How can a binder grip exposed hydrophobic side chains while also satisfying the charged and polar groups around them? That is the problem at this site on the prephenate dehydratase domain of Arabidopsis thaliana chloroplastic arogenate dehydratase/prephenate dehydratase 1, where leucines, a valine and a proline lie among glutamates, glutamines and arginines.

Target sequence: RISFQGIPGAYSETAALKAFPNCETVPCEQFEAAFQAVELWLVDKAVLPIENSVGGSIHRNYDLLLRHRLHIVQEVHLPVNHCLLGVPGVKKEDIKCVLSHPQALDQCVNSLNNLGIQRISAKDTATAAQTVSSSGKIDVGAIASVRAANIYGLDILAENIQDDVNNVTRFLILAR

Starting minibinder, 76 residues: GVVPPRRKFASAAEMWREALRELQALMARYAEGFRDEDVEDFREEFLELMLDILGWRPDSPPFQRSFDAAVEQLRR

This is the structural model for those sequences.
């Protein structure tokens, strides 16, 4: 079992599954909870973004490493694949606005401008996907991962729409 | 050791998330002024919680490891 901060479909969950394809993932609301789950013997490992881009304070994560008795046992580099998602059956041309985390939107500015798509801030990429799925609106999309598309039943209208192809998030795998 | 838990969850992920949430809430109730006199009361509540959600009995290895870790954190 591997704890992570976020909800199903977060990039941290994808990083855990990249390192351990058959693992069970456990979502936590905060990074501190993900660490504590390992320390309390409720999970085997935690996944933690340490460098860049999506999902929180990197400096706080260094503080967590110093305060806790967990060890770095692996590193995962996850190339970002920002996908344009829509409800099933819509076309890319039907999308007038997209929801996502501000940082994900900022990473896709050129692609979204070229498509004439308006940007709307959401809490995070996976929540944006969940919101689009539940709304059913054909002219509203999300910027999120492939995994979020599969979980929330959305069509992938485009992949790798991030402006910089060298967008990589570095994660640490932590254990007792 | 481990027996079928009394509570039912739609998934294992929900079960583990609830176990963490409930244990954190229990530990928060003991956090201020935790004393050695409180350990037996805490153990009884911890057992009831972990048995109910996870099916952990006191003789199971995960019970004792998790309990010891929880007490260590409360003593800080």
């Amino acid at each position: 079992r591997i704890s992570f901060q976020g909800i199903p479909g977060a990039y941290s969950e994808t990083a855990a599954l990249k390192a351990f394809p058959n693992c069970e993932t456990v979502p936590c609301e905060q990074f501190e909870a993900a660490f504590q789950a390992v320390e309390l013997w409720l999970v085997d490992k935690a996944v933690l973004p340490i460098e860049n881009s999506v999902g929180g304070s990197i400096h706080r994560n260094y503080d967590l490493l110093l305060r806790h008795r967990l060890h770095i046992v692996q590193e995962v580099h996850l190339p970002v694949n920002h996908c344009l998602l829509g409800v099933p059956g819509v076309k890319k041309e039907d999308i007038k606005c997209v929801l996502s985390h501000p940082q994900a939107l900022d990473q896709c500015v050129n692609s979204l401008n070229n498509l004439g798509i308006q940007r709307i801030s959401a809490k995070d990429t996976a929540t944006a996907a969940q919101t689009v799925s539940s709304s059913g609106k054909i002219d509203v999309g999300a910027i999120a991962s492939v995994r979020a598309a599969n979980i929330y039943g959305l069509d992938i209208l485009a992949e790798n729409i991030q402006d910089d192809v060298n967008n990589v998030t570095r994660f640490l795998i932590l254990a007792r | 050791g481990v027996v079928p838990p009394r509570r039912k969850f739609a998934s294992a992920a929900e079960m583990w998330r609830e176990a963490l949430r409930e244990l954190q809430a229990l530990m928060a109730r003991y956090a201020e002024g935790f004393r050695d006199e409180d350990v037996e009361d805490f153990r009884e509540e911890f057992l009831e919680l972990m048995l109910d959600i996870l099916g952990w009995r006191p003789d199971s290895p995960p019970f004792q490891r998790s309990f010891d870790a929880a007490v260590e954190q409360l003593r800080r």

From the binder's first helix, Trp16 rests against target Arg1, Val26 and Leu42, while Leu20 covers target Ala33, Ala37 and Leu42. Binder Leu23 meets target Leu40, and binder Gln24 hydrogen-bonds to target Gln36. From the third helix, Ser66 bonds to the backbone of target Leu40, and Gln73 to target Gln36 and Glu39.

All structures and changes in binding described here come from calculation, not experiment. Each mutant is made from, and compared with, the parent sequence, meaning the best design so far. Replacements are always in the binder.

## Mutant 1: W16V, L20Y, Q24D

With W16V, L20Y and Q24D in the first helix, the design is predicted to bind worse. It adopts a different pose: Val16 touches target Tyr62, Leu65 and Ile72, Tyr20 hydrogen-bonds to the target backbone at Leu65 and Leu70, and Asp24 pairs with target Arg69. Losing the broad tryptophan ring may undermine the original pose, although the three effects cannot be separated.

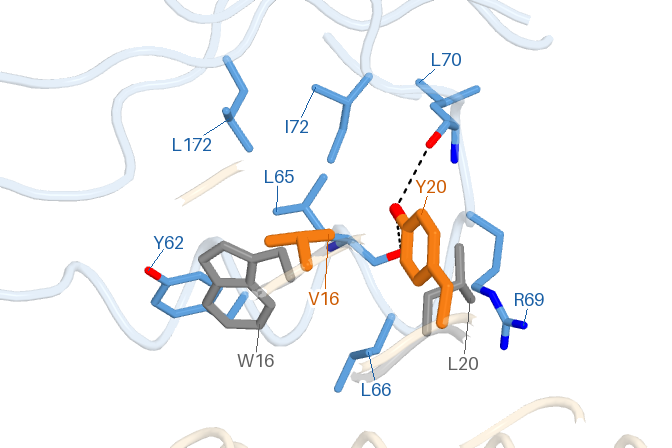
L20Y and W16V near target Tyr62, Leu65, Leu70 and Ile72, with the old binder laid onto the new pose; old side chains are gray, new ones orange and target residues blue. Here and below, any dashes link polar atoms that lie close in one sampled model; the text follows the consensus of the predictions, so the two can differ.

## Mutant 2: V39I

V39I leaves predicted affinity about the same. Neither side chain at this second-helix position keeps contact with the target, so the extra carbon probably has little to offer. The parent sequence stays.

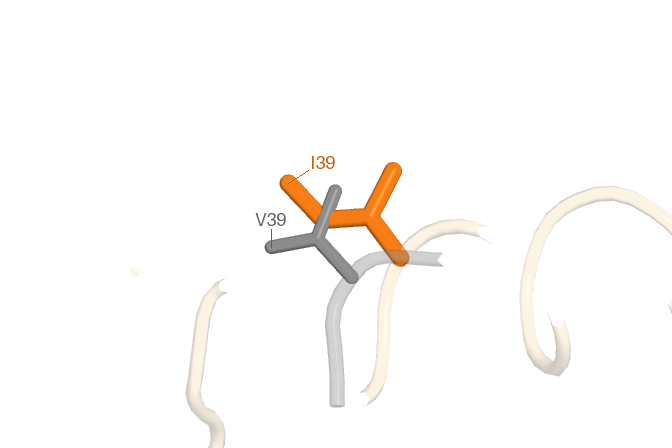
V39I, with no target residue near enough to draw.

## Mutant 3: A12K, L23F, R65M

Combining A12K, L23F and R65M makes no clear difference to predicted binding. Lys12 gains a salt bridge to target Glu24, Phe23 contacts target Leu42 instead of Leu40, and Met65 lies against target Trp41 as arginine does. Meanwhile, binder Trp16 and Leu20 both lose Leu42, so gains and losses may cancel.

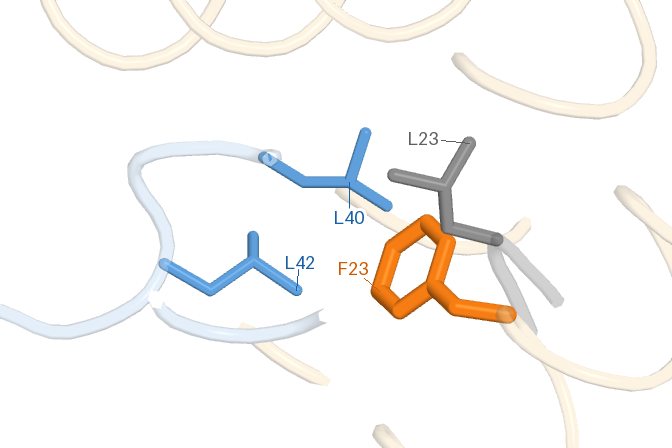
L23F beside target Leu40 and Leu42.

## Mutant 4: Y30W, R57P, Q73M

Predicted affinity holds roughly steady with Y30W, R57P and Q73M. Binder positions 30 and 57 make no lasting target contact. Met73 trades glutamine's hydrogen bonds for nonpolar contact with target Leu40, while binder Met27 loses its hold on that leucine.

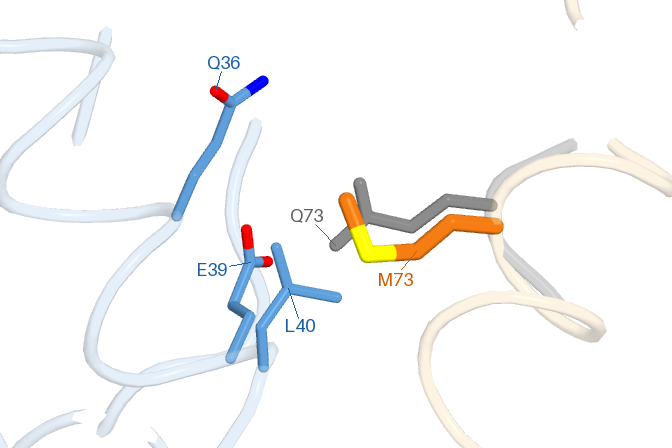
Q73M with target Gln36, Glu39 and Leu40.

## Mutant 5: L23I, Q24L, S66I

The mutant carrying L23I, Q24L and S66I is a far poorer predicted binder. It cannot be placed reliably on the target, so its contacts are unknown. Leu24 and Ile66 cannot make the parent's side-chain hydrogen bonds to target Gln36 and Leu40, and isoleucine's branching near the backbone may also fit poorly.

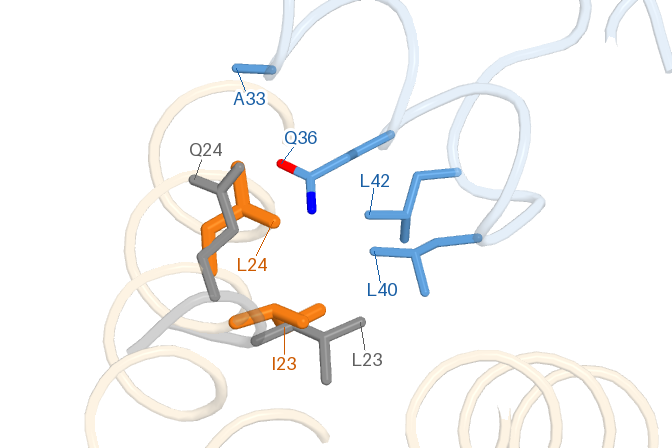
Q24L and L23I with target Ala33, Gln36, Leu40 and Leu42.

## Mutant 6: R17W, L23W, A70V

Predicted affinity decreases sharply with R17W, L23W and A70V. In the parent, Arg17 lies on target Pro27, Leu23 meets target Leu40 and Ala70 grazes it. All three replacements add bulk, so crowding is plausible, but the new pose is too uncertain to confirm it.

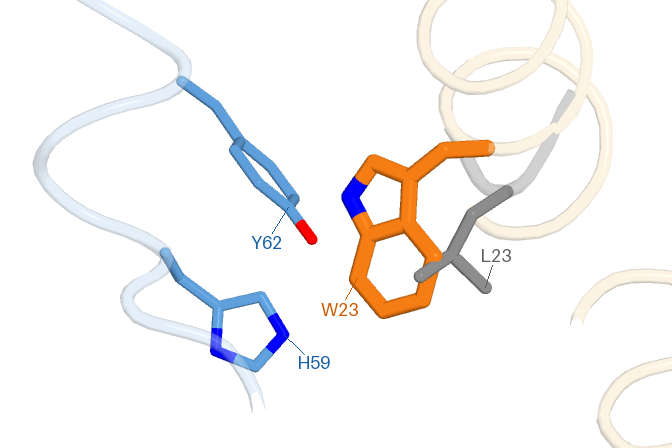
L23W with target His59 and Tyr62, the old binder overlaid on the new pose.

## Mutant 7: A19F, S66I, Q73E

A19F, S66I and Q73E together give a poorer predicted binder. No dependable pose emerges. Phe19 enlarges a residue that only brushes target Leu42, Ile66 removes the hydroxyl that bonds to target Leu40, and Glu73 would put negative charge beside target Glu39. Any could contribute, and the starting design remains the parent sequence.

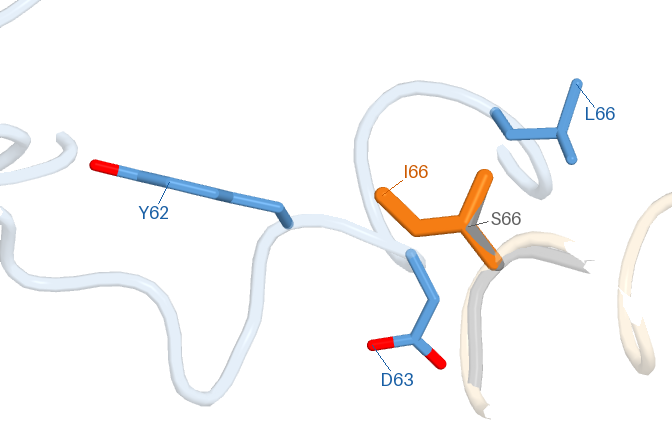
S66I with target Tyr62, Asp63 and Leu66, the old binder overlaid on the new pose.

## Mutant 8: Q73L

With Q73L alone, predicted affinity increases slightly. The hydrogen bonds to target Gln36 and Glu39 give way to packing against Glu39 and Leu40. Exposed hydrogen bonds compete with water, so covering nonpolar surface may be worth a little more here, although methionine brings no net gain alongside the other replacements of mutant 4. Q73L joins the parent sequence.

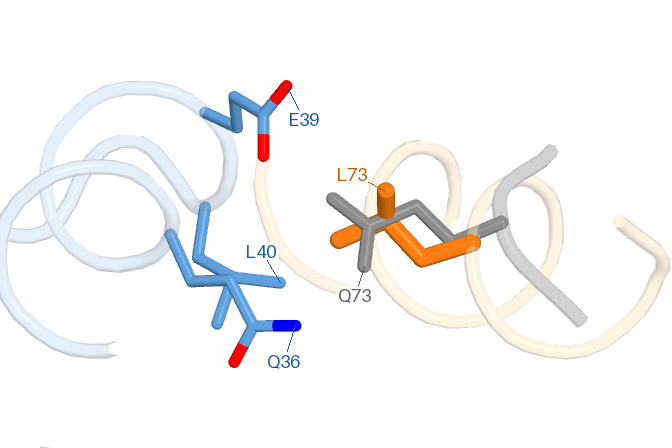
Q73L beside target Gln36, Glu39 and Leu40.

## Mutant 9: A12R, A19F, S66T

Adding A12R, A19F and S66T yields a design predicted to bind far better. Both alanines scarcely reach the target, whereas Arg12 forms a salt bridge with target Glu24, despite nearby Arg1, and Phe19 rests on target Leu42. Thr66 keeps serine's bond to the target Leu40 backbone and, with its extra methyl group, also packs against Leu40 and Leu42.

Elsewhere, binder Arg17 gains hydrogen bonds to the target backbone at Gly6 and Cys28, binder Leu20 leaves Leu42, and binder Gln24 switches from target Gln36 to Gln30. Fuller packing and new polar pairing probably both help, but no replacement can be credited alone. All three are carried forward.

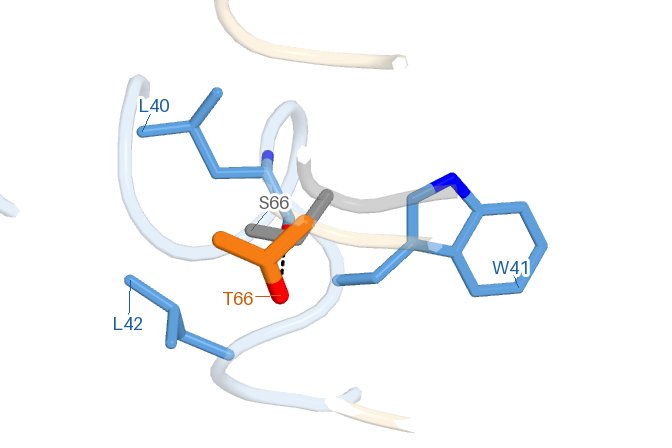
S66T with target Leu40, Trp41 and Leu42.

## Mutant 10: E48D, W56Y, L73Q

Predicted affinity decreases with E48D, W56Y and L73Q. Binder loop residue 56 gives up packing on target Leu42 for a hydrogen bond to target Arg1. Gln73 recovers its bonds to target Gln36 and Glu39 while still touching Leu40, and position 48 stays out of contact. The added hydrogen bonds apparently fail to repay the lost hydrophobic cover.

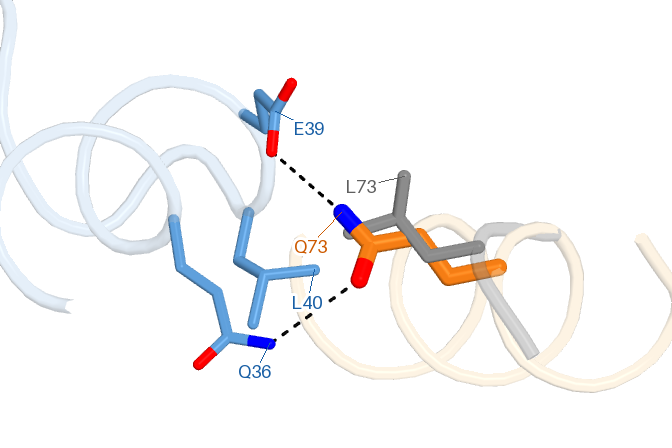
L73Q with target Gln36, Glu39 and Leu40.

## Mutant 11: A13S, M50L, D68E

This mutant, with A13S, M50L and D68E, is predicted to bind about as well as its parent. Ser13 sits on target Pro27 just as alanine does, suggesting that either small residue fits. Binder positions 50 and 68 have no persistent target partner. None of the replacements is kept here.

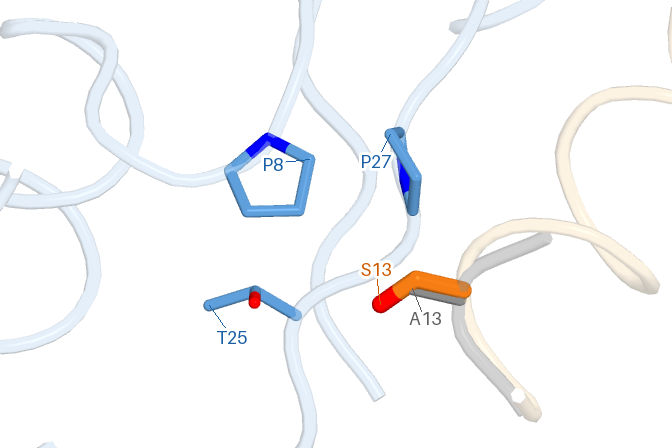
A13S near target Pro8, Thr25 and Pro27.

## Mutant 12: M15F, Q24E, E37D

M15F, Q24E and E37D make a slightly poorer predicted binder. Only position 24 touches the target, where glutamate loses the hydrogen bond to Gln30 and merely skims Gln36. That is a plausible cause, though other contacts shift too, with binder Trp16 leaving target Leu42.

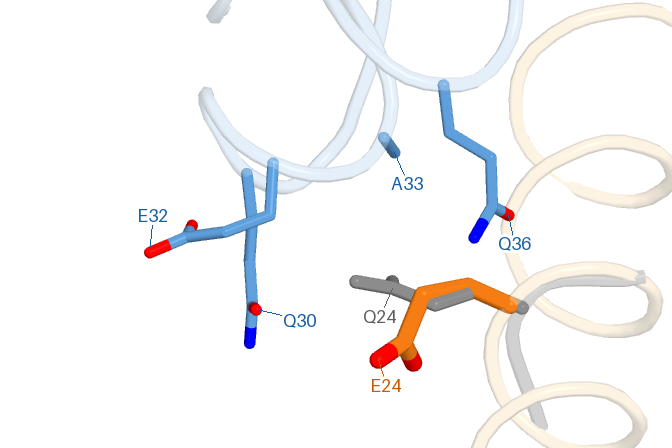
Q24E among target Gln30, Glu32, Ala33 and Gln36.

## Mutant 13: S11T, T66V, F67L

After S11T, T66V and F67L, predicted affinity is essentially unchanged. Binder positions 11 and 67 stay off the interface. Valine matches threonine's shape and still meets target Leu42, but lacks the hydroxyl that bonds to target Leu40. That bond therefore seems dispensable in this parent, and its loss alone may not explain the S66I mutants.

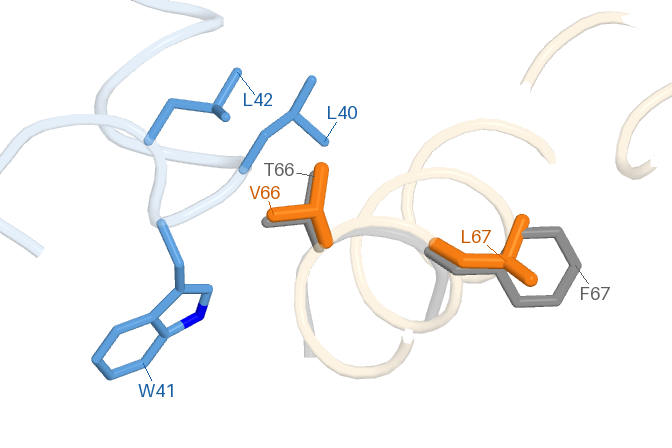
T66V and F67L with target Leu40, Trp41 and Leu42.

## Mutant 14: A13S, M50L, P58G

With A13S, M50L and P58G, the design is predicted to bind slightly better. Ser13 retains target Pro27, binder positions 50 and 58 make no stable contact, and binder Trp16 loses target Leu42, so the contacts do not explain the gain. Comparison with mutant 11 hints at the loop glycine, but that mutant also carries D68E. All three replacements enter the parent sequence.

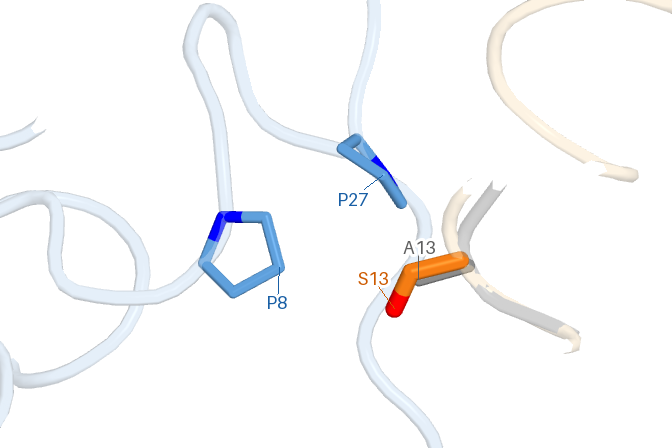
A13S beside target Pro8 and Pro27.

## Mutant 15: W16Q, R65F, L73F

W16Q, R65F and L73F cause a large decrease in predicted affinity. The new pose is unreliable. Glutamine cannot reproduce the ring that covers target Arg1 and Val26 while hydrogen-bonding to Glu24. The rigid phenylalanines may also fit poorly where Arg65 meets target Trp41 and Leu73 meets target Glu39 and Leu40.

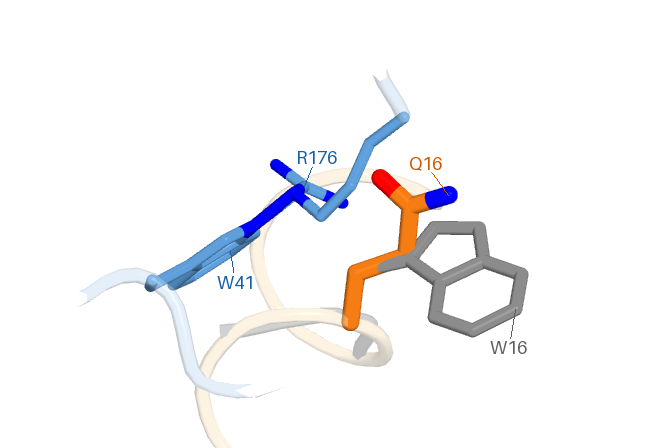
W16Q with target Trp41 and Arg176, the old binder overlaid on the new pose.

## Mutant 16: W16L, L23I, M27R

The design with W16L, L23I and M27R is predicted to bind far worse. Leu16 touches target Leu42 instead of Arg1, Glu24 and Val26, Ile23 hardly reaches target Leu40, and position 27 remains marginal at target Gln36. The salt bridge from binder Arg12 and the bond from binder Arg17 to target Gly6 also disappear. Tryptophan may help seat this whole stretch of helix in a way leucine cannot.

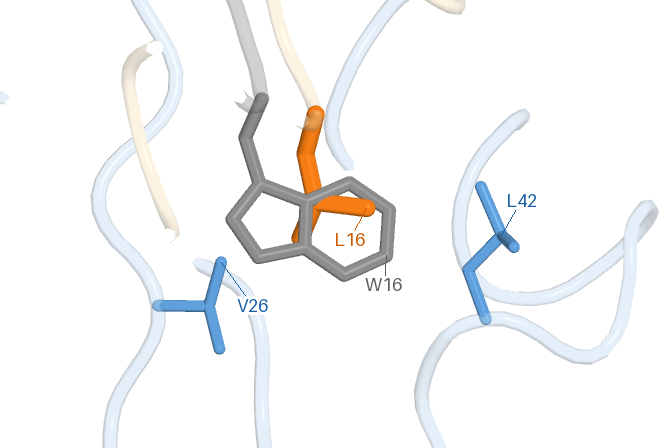
W16L with target Val26 and Leu42, the old binder overlaid on the new pose.

## Mutant 17: Q24E

Q24E by itself decreases predicted affinity. The hydrogen bond to target Gln30 is lost, leaving only glancing contact with Gln30, Glu32, Ala33 and Gln36. Glutamate is close to glutamine in size, but lacks its hydrogen-bond donor and brings negative charge near target Glu32, which probably explains the cost. A new salt bridge between binder Arg21 and target Glu29 does not compensate.

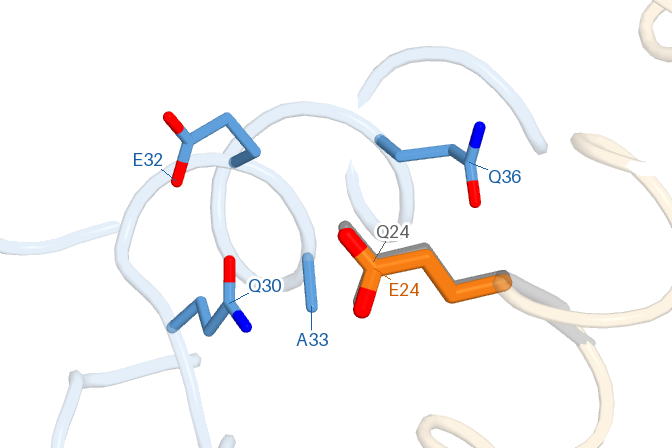
Q24E with target Gln30, Glu32, Ala33 and Gln36.

## Mutant 18: L20F, R35G, L73E

L20F, R35G and L73E produce a much poorer predicted binder. Without a trustworthy pose, explanations are tentative. Phe20 may be too large for leucine's place against target Ala37, and Glu73 would bring charge to target Glu39 and Leu40. Binder Arg35 has no regular target contact, though glycine could loosen its loop.

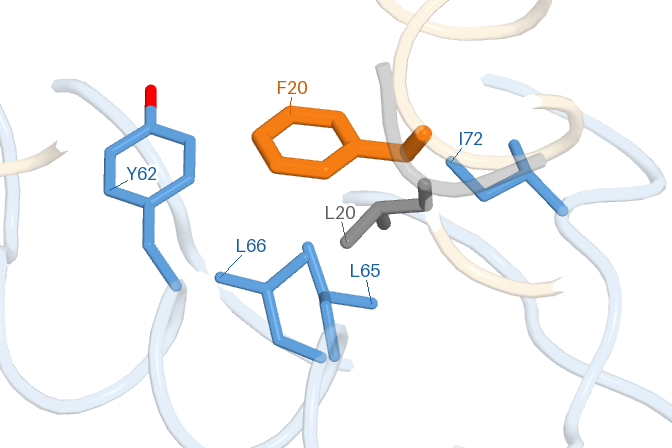
L20F with target Tyr62, Leu65, Leu66 and Ile72, the old binder overlaid on the new pose.

## Mutant 19: R21Y, Q24N, L54W

Predicted affinity decreases greatly with R21Y, Q24N and L54W. Tyr21 keeps arginine's packing against target Glu29, but the shorter Asn24 loses the bond to target Gln30, and Trp54 gives up leucine's faint contact with target Leu42. Binder Trp56 also leaves Leu42, and binder Arg17 loses target Gly6 and Glu29, so the damage appears spread across the interface. The parent sequence stands.

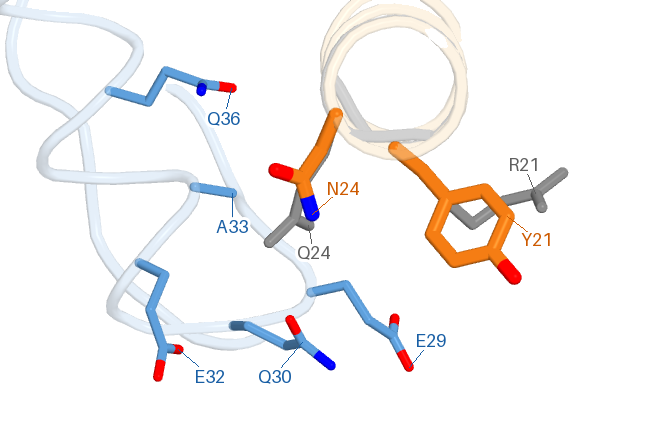
Q24N and R21Y with target Glu29, Gln30, Glu32, Ala33 and Gln36.

## What this target wants

The best design is mutant 14, which carries A12R, A13S, A19F, M50L, P58G, S66T and Q73L. It is predicted to bind far better than the starting design, and its interface is modelled with confidence.

Final sequence: GVVPPRRKFASRSEMWREFLRELQALMARYAEGFRDEDVEDFREEFLELLLDILGWRGDSPPFQRTFDAAVELLRR

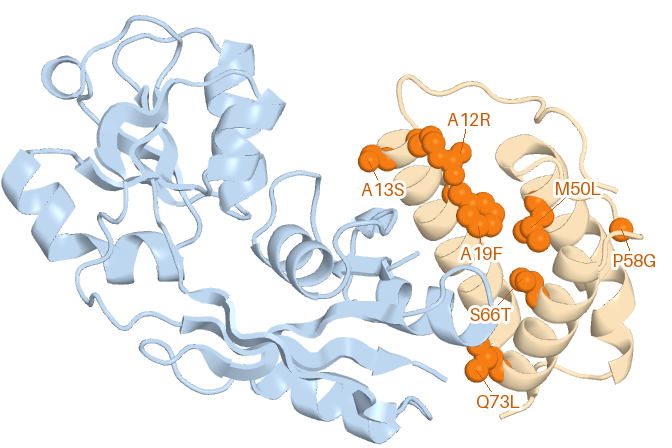
The final complex, with the target pale blue, the binder pale orange and side chains that differ from the start as orange spheres.

The predictions favor close hydrophobic cover of target Leu40 and Leu42, supplied by binder Phe19, Leu23, Trp56, Ala69 and Leu73, with a compact threonine or valine at position 66. Alongside, binder Leu20 covers target Ala37, and a long side chain at 65 lies on target Trp41.

Along the target's strand and neighboring loops, they favor tryptophan at binder position 16, a small residue at 13 and arginine at 17 to reach the target backbone. Arginine at 12, facing target Glu24, belongs to the largest predicted gain, though a similar salt bridge in mutant 3 brings no net benefit. Binder position 24 does best with glutamine, which is neutral and long enough to reach target Gln30.

The predictions argue most directly against glutamate at binder position 24. On evidence from combined replacements only, they also disfavor smaller residues at 16 or 56, aromatic rings at 20, tryptophan at 17 or 23, isoleucine at 23 or 66, and glutamate at 73. Overall, they favor snug packing on the target's leucines, bordered by hydrogen-bond donors and positive charges that complement its acidic rim.